# Replacements in an antibody Fv designed against an archaeal ASCH domain

The target is an ASCH domain-containing protein from Archaea.

Target sequence: MKALSLKQPWADLIVQGKKIIETRKWRTNFRGEFYIHASKSFDKKNCESFGIKNPVTGALIGKVELVNVKEYKNKKEFDEDYRKHFAKNFVRYGYLLRNIKRINPVPYKGKLNFFEVKTKHLNSV

Starting Fv, with VH and VL each numbered sequentially: VH: QVQLVESGPGLVQPSQSLSITCTVSGFSLTNYDIHWVRQSPGKGLEWLGVIFDFGITQYNAAFISRLSITKDNSKSQVFFKMNSLQPNDTAVYYCDRGPTSYDKTGYWGQGTLVTVSA VL: DVLMTQSPLSLPVSLGDQASISCRSSQTFLLYPLSNFLEWYLQKPGQSPKLLIYKASYRAYGVPDRFSGSGSGTDFTLKISRVEAEDLGVYYCFQPGTSPDTFGGGTKLEIK

Predicted complex (target, then binder):
Amino acid sequence: MKALSLKQPWADLIVQGKKIIETRKWRTNFRGEFYIHASKSFDKKNCESFGIKNPVTGALIGKVELVNVKEYKNKKEFDEDYRKHFAKNFVRYGYLLRNIKRINPVPYKGKLNFFEVKTKHLNSV
Amino acid sequence: QVQLVESGPGLVQPSQSLSITCTVSGFSLTNYDIHWVRQSPGKGLEWLGVIFDFGITQYNAAFISRLSITKDNSKSQVFFKMNSLQPNDTAVYYCDRGPTSYDKTGYWGQGTLVTVSA
Amino acid sequence: DVLMTQSPLSLPVSLGDQASISCRSSQTFLLYPLSNFLEWYLQKPGQSPKLLIYKASYRAYGVPDRFSGSGSGTDFTLKISRVEAEDLGVYYCFQPGTSPDTFGGGTKLEIK
């Protein structure tokens, strides 16, 4: 199963069901379930803004389904979805997410972009 | 022309469930979010929740334990269900489509009165 | 939750007068870019609410130019430059920027 790494608080906003669009510069043909990985580094200023004092980092924290990719034509169209993606800077693509499930955190080393997680690893924890 | 019409039961007994259907026309539910709002003398206008164009919902936390919003895109219908009604749930219930950068009109249904007997 | 406080609660005016309605939020909705994410609605007697202003200052389609909105952050104003009889009703501000979305308590515009 694939995983995607995000800094806190953005990873936690996904598993809370608040952030339902992940924004990216590049489209993807991938569809299906993937893990949300909270990266080791985190955005302290934004964590404080969202009331997150001790964010979970360096771990898989949830599962979600990528159901479609939305293309934003311009910044106005992008900003209309702000309540769904929480992103300030315009990027072309939004990954539409559903079926969000929080899991007990599983320590795991993150990588750039989508990366593979071995399912046996979760059974050993 | 864009239209939203709520269809509900009118009278509900305490502790029973409320079901309201919002039927839309003039646009596709795959392109627009639909919000639910109620209006009562005691609390004025209250936002209840939203179903987004791609089918994800967000609910007002005060209602999340008893509220479910679903839709059928092919039937152009949005379904509102609220459990465990009490007399203070008596209100006019609305579905609405808010403004976008492409359509600067906010469209509301005419509302349906729901009375929960005391 | 973001509390929206309107003033005045009742606003008696004569036809042709200027009217001004205030809306204050309990907190800034926003970080950039949505610092002005506020809507104004008019509810006429027996009708559903109708959108007048979105993003604090943009008139909805078909809204006369005598209606104008301003403000950002926590303080917002709706102005009517020349009140007409058809402007009678209750005005609501509304923030769609953070969940739960919230309405103001309303301002009743009364002719006379």
């Amino acid at each position: 199963m694939k995983a995607l790494s995000l800094k806190q608080p953005w990873a936690d906003l996904i598993v809370q069901g608040k952030k339902i669009i992940e924004t990216r510069k590049w489209r993807t043909n991938f569809r299906g379930e993937f893990y949300i990985h909270a990266s080791k580094s985190f955005d302290k200023k934004n964590c404080e803004s969202f009331g997150i004092k001790n964010p979970v980092t360096g771990a898989l924290i949830g599962k979600v389904e990528l159901v479609n990719v939305k293309e934003y034509k311009n910044k106005k169209e992008f900003d209309e979805d702000y309540r769904k993606h929480f992103a300030k800077n315009f990027v072309r693509y939004g990954y539409l997410l559903r079926n969000i499930k929080r899991i007990n955190p599983v320590p795991y080393k993150g990588k750039l972009n989508f990366f593979e997680v071995k399912t046996k690893h979760l059974n050993s924890v | 022309q864009v239209q939203l019409v709520e269809s509900g039961p009118g009278l509900v007994q305490p502790s029973q469930s409320l079901s309201i259907t919002c039927t839309v026309s003039g646009f596709s539910l795959t392109n627009y979010d639909i919000h639910w709002v109620r209006q009562s003398p005691g609390k004025g206008l209250e936002w209840l929740g939203v179903i987004f164009d791609f089918g994800i919902t967000q609910y007002n936390a005060a209602f999340i334990s008893r509220l479910s919003i679903t839709k059928d895109n092919s039937k152009s219908q949005v379904f509102f269900k609220m459990n465990s009604l009490q007399p203070n749930d008596t209100a006019v219930y609305y579905c609405d489509r808010g403004p976008t950068s492409y359509d600067k009109t906010g469209y509301w249904g005419q509302g349906t009165l729901v009375t929960v007997s005391a | 939750d973001v509390l929206m406080t309107q003033s005045p609660l009742s606003l008696p005016v004569s036809l042709g007068d200027q009217a001004s309605i205030s809306c204050r939020s309990s907190q800034t909705f926003l970080l950039y870019p949505l610092s002005n994410f506020l809507e104004w609605y008019l509810q006429k007697p027996g009708q559903s609410p109708k959108l007048l202003i979105y993003k604090a200052s943009y008139r909805a389609y078909g809204v006369p130019d005598r209606f104008s909105g301003s403000g950002s952050g926590t303080d917002f104003t709706l102005k009517i430059s020349r009140v007409e009889a058809e402007d009678l009703g209750v005005y609501y501000c509304f923030q769609p920027g953070t969940s739960p979305d919230t309405f103001g308590g309303g301002t009743k515009l009364e002719i006379k």

Every structure and binding outcome here is a prediction from a computed model, not a measurement.

## 1. VL L31P

Q: What is the verdict on VL L31P, in CDR-L1?

A: Predicted to be beneficial, so this variant becomes the best design so far. VL Leu31 has no steady contact with the target, whereas proline rests against target Phe50, Tyr82, Phe86 and Lys88. VL Tyr32 takes over contact with target Tyr82 from VL Pro33 and Leu34, and VH Gln58 gains hydrogen bonds to target Arg83 and the Gly17 backbone. Proline restricts a loop's shape and sits well against aromatic rings, and either property may contribute.

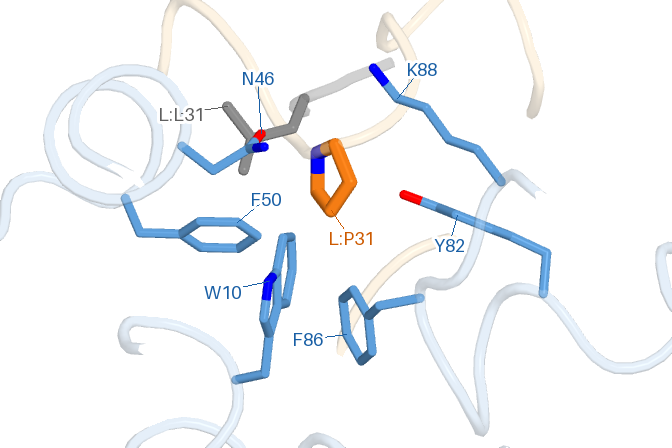
VL L31P beside target Phe50, Tyr82, Phe86 and Lys88, with the old binder laid onto the new pose, the old side chain gray, the new one orange and target residues blue. Only one of the repeated predictions is pictured each time, with dashes for its possible hydrogen bonds; the description keeps to bonds found in a majority of the models.

## 2. VH G98P

Q: Is VH G98P, in CDR-H3, tolerated without loss of predicted affinity?

A: Yes, with predicted affinity about unchanged. Neither residue makes steady contact with the target, which may be why the swap matters little. VL Ser99 gains a backbone hydrogen bond to target Lys18 without evident net benefit. The replacement is not carried forward.

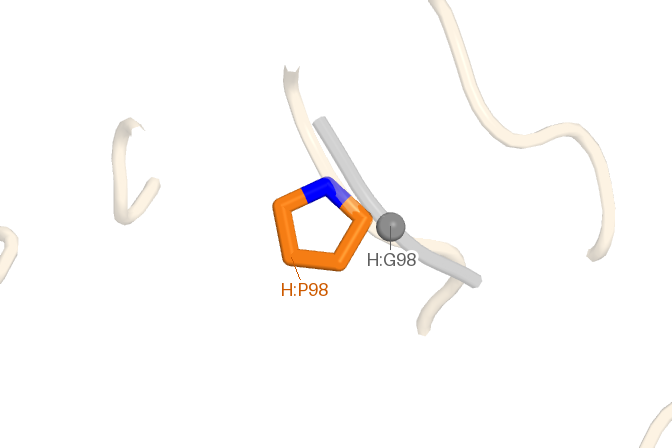
VH G98P, with no target residue near enough to be drawn.

## 3. VH F52Y

Q: How is predicted binding affected by VH F52Y, in CDR-H2?

A: Negatively, so VH Phe52 stays. Both rings lie against target Ile20 and Lys84, but the variant loses the hydrogen bond from VH Gln58 to target Arg83. The added hydroxyl finds no hydrogen-bond partner on the target and may disturb a site better suited to a nonpolar ring.

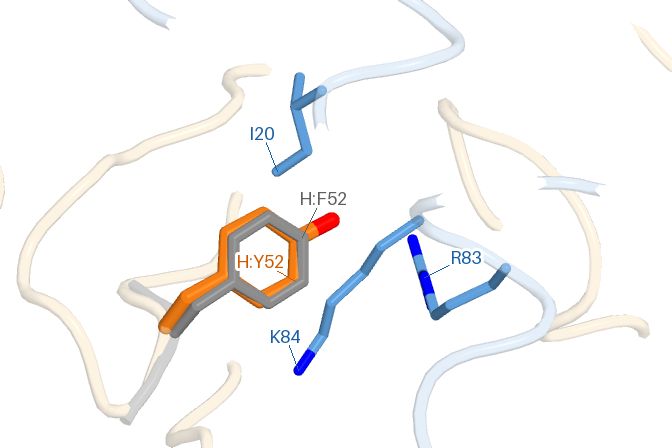
VH F52Y with target Ile20, Arg83 and Lys84.

## 4. VH F54D

Q: Would you keep the CDR-H2 variant VH F54D or drop it?

A: Drop it; predicted binding suffers badly. VH Phe54 leans on Leu96, in a target strand. The variant cannot be placed reliably on the target, so its contacts are unknown. A short, charged aspartate is probably a poor cover for this hydrophobic surface.

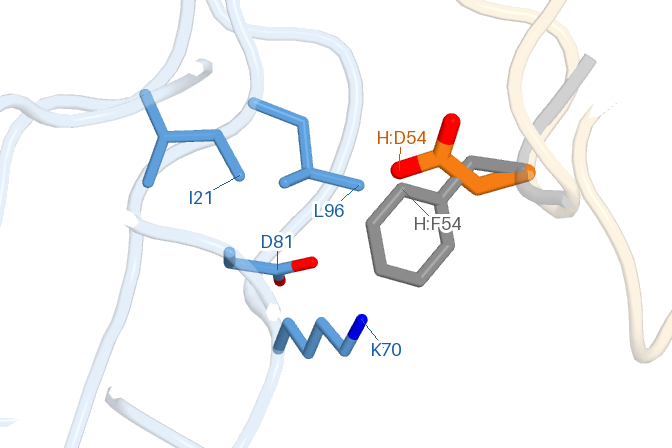
VH F54D with target Ile21, Lys70, Asp81 and Leu96.

## 5. VL G97D

Q: What is the verdict on VL G97D, in CDR-L3?

A: Predicted to be highly detrimental, so glycine stays. VL Gly97 only grazes target Tyr82 and Arg83, and the variant yields no trustworthy bound structure. Aspartate might seem a natural partner for that arginine, but there may be no room for it, or the loop may need a backbone shape that favors glycine.

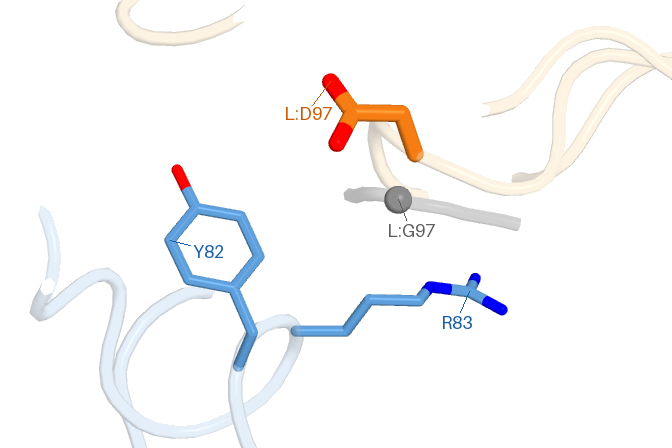
VL G97D with target Tyr82 and Arg83.

## 6. VH Q58V

Q: Is VH Q58V, in CDR-H2, tolerated without loss of predicted affinity?

A: No, predicted affinity falls sharply, and the variant is discarded. VH Gln58 hydrogen-bonds to target Arg83 and to the backbone of target Gly17 and Lys18, linking a helix and a loop. How the variant would sit is uncertain, but a valine side chain can form none of these bonds, which plausibly explains the loss.

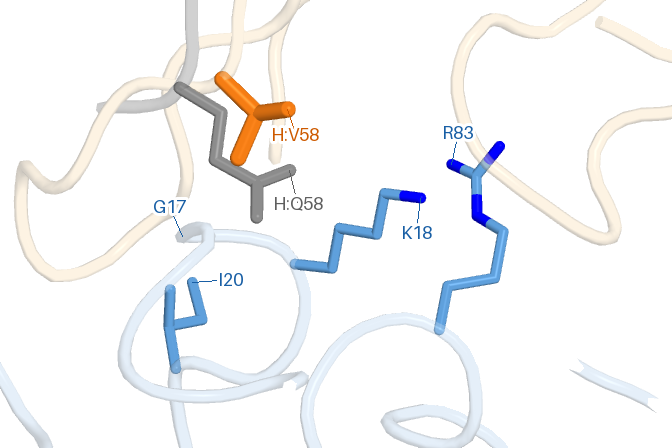
VH Q58V with target Gly17, Lys18, Ile20 and Arg83.

## 7. VH S101V

Q: How is predicted binding affected by VH S101V, in CDR-H3?

A: Positively, and the replacement joins VL L31P in the best design so far. VH Ser101 touches target Lys76 and hydrogen-bonds to target Glu80 through both backbone and side chain. Valine gives up the side-chain bond, keeps the backbone one and nestles against both residues. Lysine and glutamate have nonpolar stems, and covering them is apparently worth more here than the hydroxyl's bond.

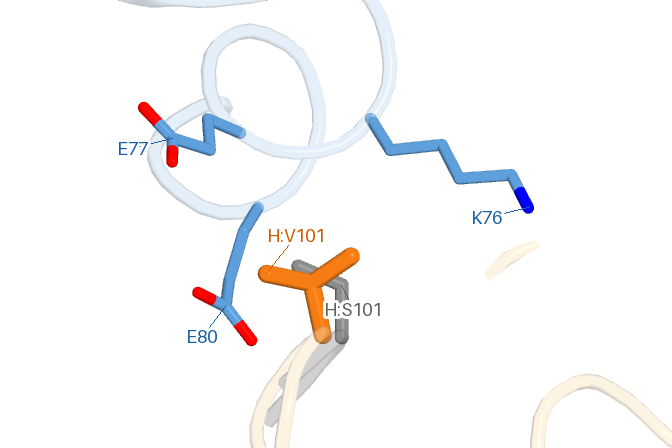
VH S101V with target Lys76, Glu77 and Glu80, the old binder laid onto the new pose.

## 8. VL P33L

Q: Would you keep the CDR-L1 variant VL P33L or drop it?

A: Either way; predicted binding hardly shifts, and the best design so far retains proline. VL Pro33 has no steady target contact at this stage. Leucine reaches target Tyr82, but VL Tyr32 loses a hydrogen bond to the backbone of target Ala87, so gain and loss may cancel.

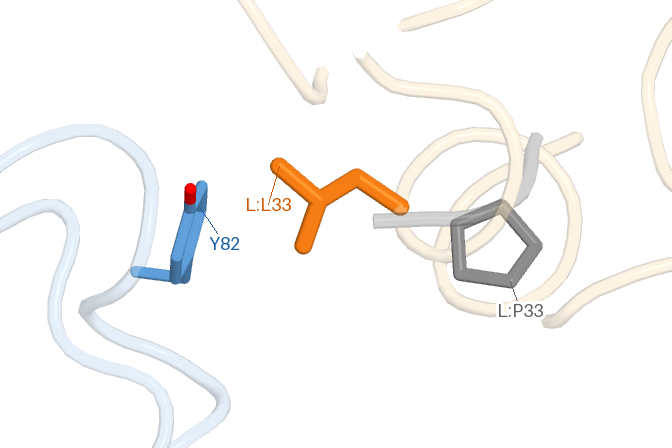
VL P33L with target Tyr82.

## 9. VH I56S

Q: What is the verdict on VH I56S, in CDR-H2?

A: Predicted to be beneficial, so it enters the best design so far. VH Ile56 sits against target Ile20 and Arg98, while serine merely brushes those residues and target Leu97. The contacts do not explain the improvement. One possibility is that isoleucine is a little too bulky for this spot.

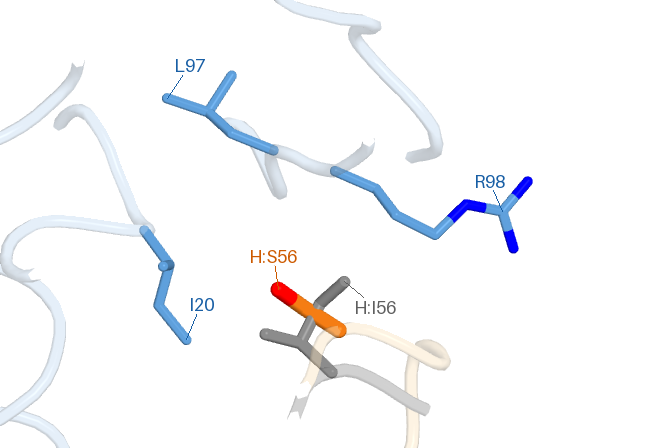
VH I56S with target Ile20, Leu97 and Arg98.

## 10. VH D33S

Q: Is VH D33S, in CDR-H1, tolerated without loss of predicted affinity?

A: No, predicted affinity drops, so aspartate stays. VH Asp33 forms a salt bridge with target Lys84, whereas the shorter, neutral serine makes no lasting contact. VH Val101 also loses its backbone bond to target Glu80, and VH Tyr102 its packing against target Glu77.

In exchange, VL Lys55 forms a salt bridge with target Glu80 and VH Ser56 settles against target Ile20. These gains seem insufficient, suggesting that the original charge pair helps seat VH on the target helix.

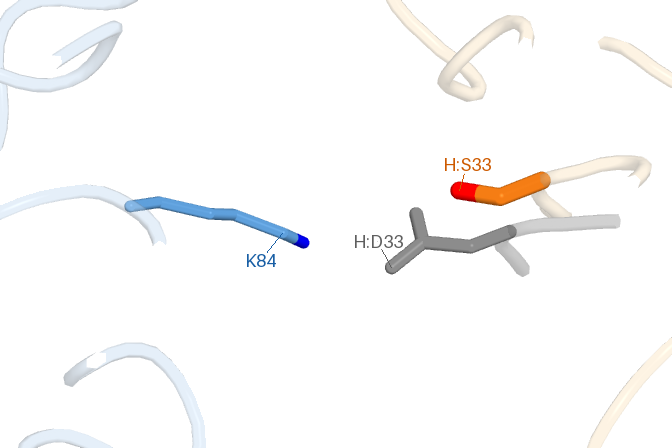
VH D33S with target Lys84.

## 11. VH F52E

Q: How is predicted binding affected by VH F52E, in CDR-H2?

A: Very negatively, and the variant is set aside. VH Phe52 covers target Ile20 and Lys84; with glutamate, no dependable model of the complex emerges. Although glutamate could in principle pair with the lysine, this result and that of VH F52Y suggest that the site prefers a nonpolar ring.

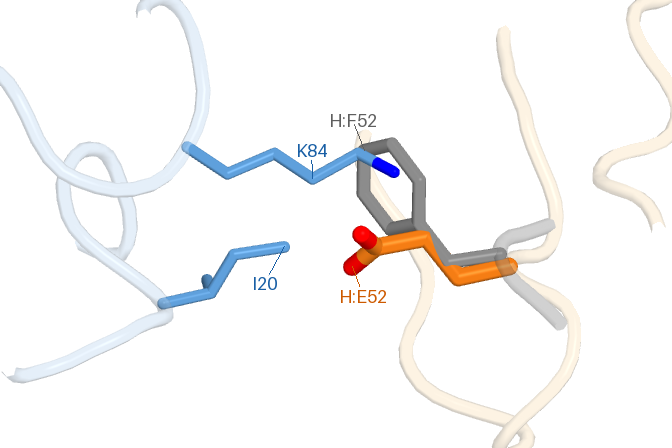
VH F52E with target Ile20 and Lys84, the variant laid onto the earlier design's pose.

## 12. VH F54Y

Q: Would you keep the CDR-H2 variant VH F54Y or drop it?

A: Drop it; predicted binding suffers greatly. Like VH Phe54, tyrosine contacts target Ile20 and Leu96, and it adds a hydrogen bond to the Ile20 backbone. VH Tyr102 loses its packing against target Glu77, but the contacts hardly account for so large a decline. Accommodating the hydroxyl may shift the ring or cost favorable interactions with water. Together with VH F54D, this suggests that polar groups fit poorly here.

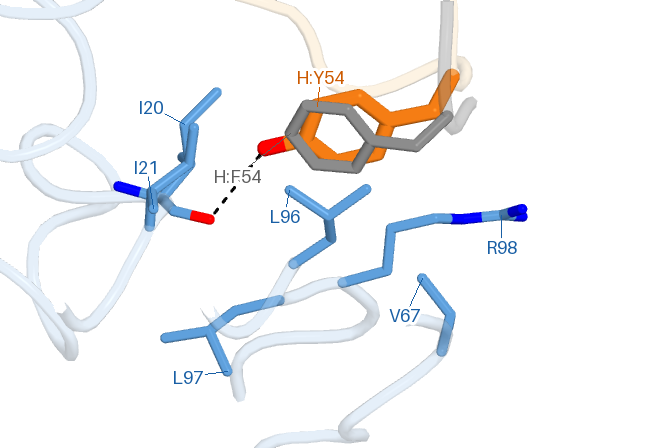
VH F54Y with target Ile20, Ile21, Val67, Leu96, Leu97 and Arg98.

## 13. VH S56V and VL P31S

Q: What is the verdict on VH S56V, in CDR-H2, combined with VL P31S, in CDR-L1?

A: Predicted to be beneficial, and both enter the best design so far. Where VH Ser56 only skims the surface, valine restores packing against target Ile20 and Arg98. VL Ser31 makes no steady contact, giving up proline's contacts with target Tyr82 and Lys88. Elsewhere, VL Leu34 returns to target Tyr82, VL Tyr54 hydrogen-bonds to target Glu80, and the VH Phe54 backbone bonds to target Arg98.

Valine may offer isoleucine's packing with less bulk, and serine may let CDR-L1 rearrange. Since neither replacement is tried alone, the gain cannot be assigned to either.

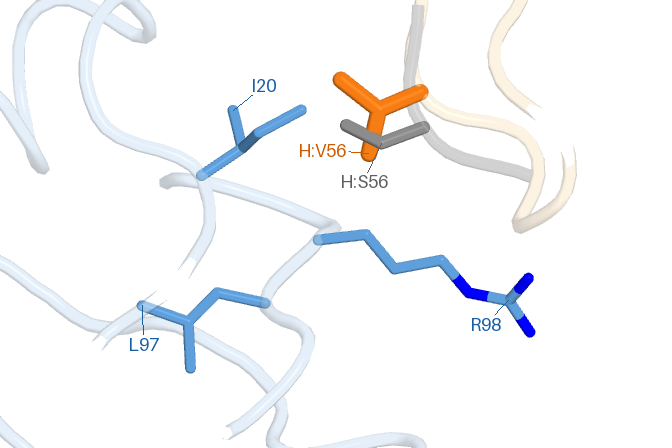
VH S56V with target Ile20, Leu97 and Arg98.

## 14. VL L30Y and VL N36Q

Q: Are VL L30Y and VL N36Q, both in CDR-L1, tolerated together without loss of predicted affinity?

A: Yes, with predicted affinity much the same, and neither is carried forward. VL Tyr30 reaches target Phe50, where leucine has no steady contact, while neither asparagine nor glutamine at VL position 36 engages the target consistently. VL Leu34 loses its contact with target Tyr82, and VL Tyr54 its bond to target Glu80, which may offset the new aromatic contact.

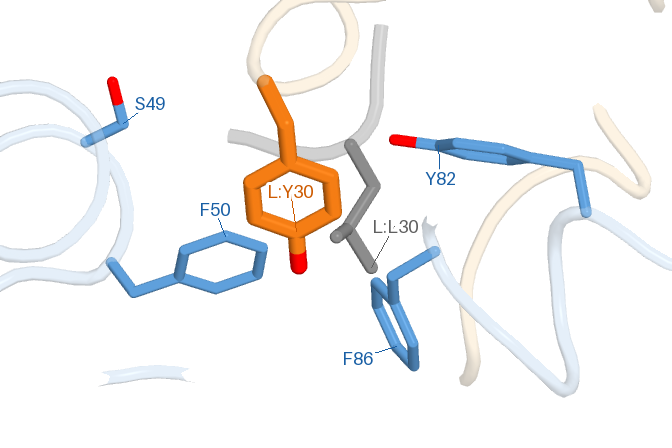
VL L30Y with target Ser49, Phe50, Tyr82 and Phe86.

## The final design

The best design overall is variant 13, which is predicted to bind far better than the start and has a confidently modelled interface. Its net replacements are VH I56V, VH S101V and VL L31S.

Final sequence: VH: QVQLVESGPGLVQPSQSLSITCTVSGFSLTNYDIHWVRQSPGKGLEWLGVIFDFGVTQYNAAFISRLSITKDNSKSQVFFKMNSLQPNDTAVYYCDRGPTVYDKTGYWGQGTLVTVSA VL: DVLMTQSPLSLPVSLGDQASISCRSSQTFLSYPLSNFLEWYLQKPGQSPKLLIYKASYRAYGVPDRFSGSGSGTDFTLKISRVEAEDLGVYYCFQPGTSPDTFGGGTKLEIK

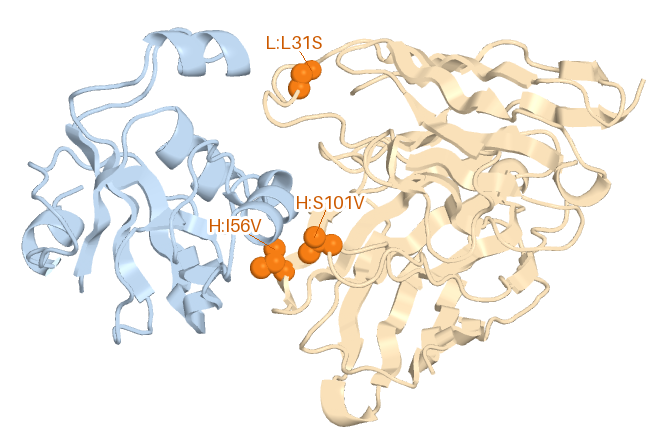
The whole final complex, with the target pale blue, the binder pale orange and side chains that differ from the start as orange spheres.

## What this target wants from a binder

Around target Ile20 and Leu96, the predictions favor nonpolar rings: VH Phe52, which also touches target Lys84, and VH Phe54. VH position 56, facing target Ile20 and Arg98, seems to prefer something smaller than isoleucine. Serine helps alone, while valine is supported only alongside VL P31S.

Along the target's charged helical surface, they favor VH Asp33 opposite target Lys84 and a compact hydrophobic residue, VH Val101, against target Lys76 and Glu80. They also favor a hydrogen-bonding VH Gln58 by the target Gly17 backbone, and VL Gly97 beside target Tyr82 and Arg83.

The final model also has VH Tyr102 on target Glu77, VL Pro96 and Asp101 holding target Arg83, and VL Tyr32, Leu34 and Phe37 around target Tyr82, though no variant tests these positions. CDR-L1 accepts several replacements at VL positions 30, 31, 33 and 36.

The predictions argue against tyrosine or an acidic residue at VH positions 52 and 54, against removing the charge of VH Asp33 or the amide of VH Gln58, and against aspartate at VL position 97. An added contact does not by itself improve predicted binding, so each should be weighed against what is lost elsewhere in the interface.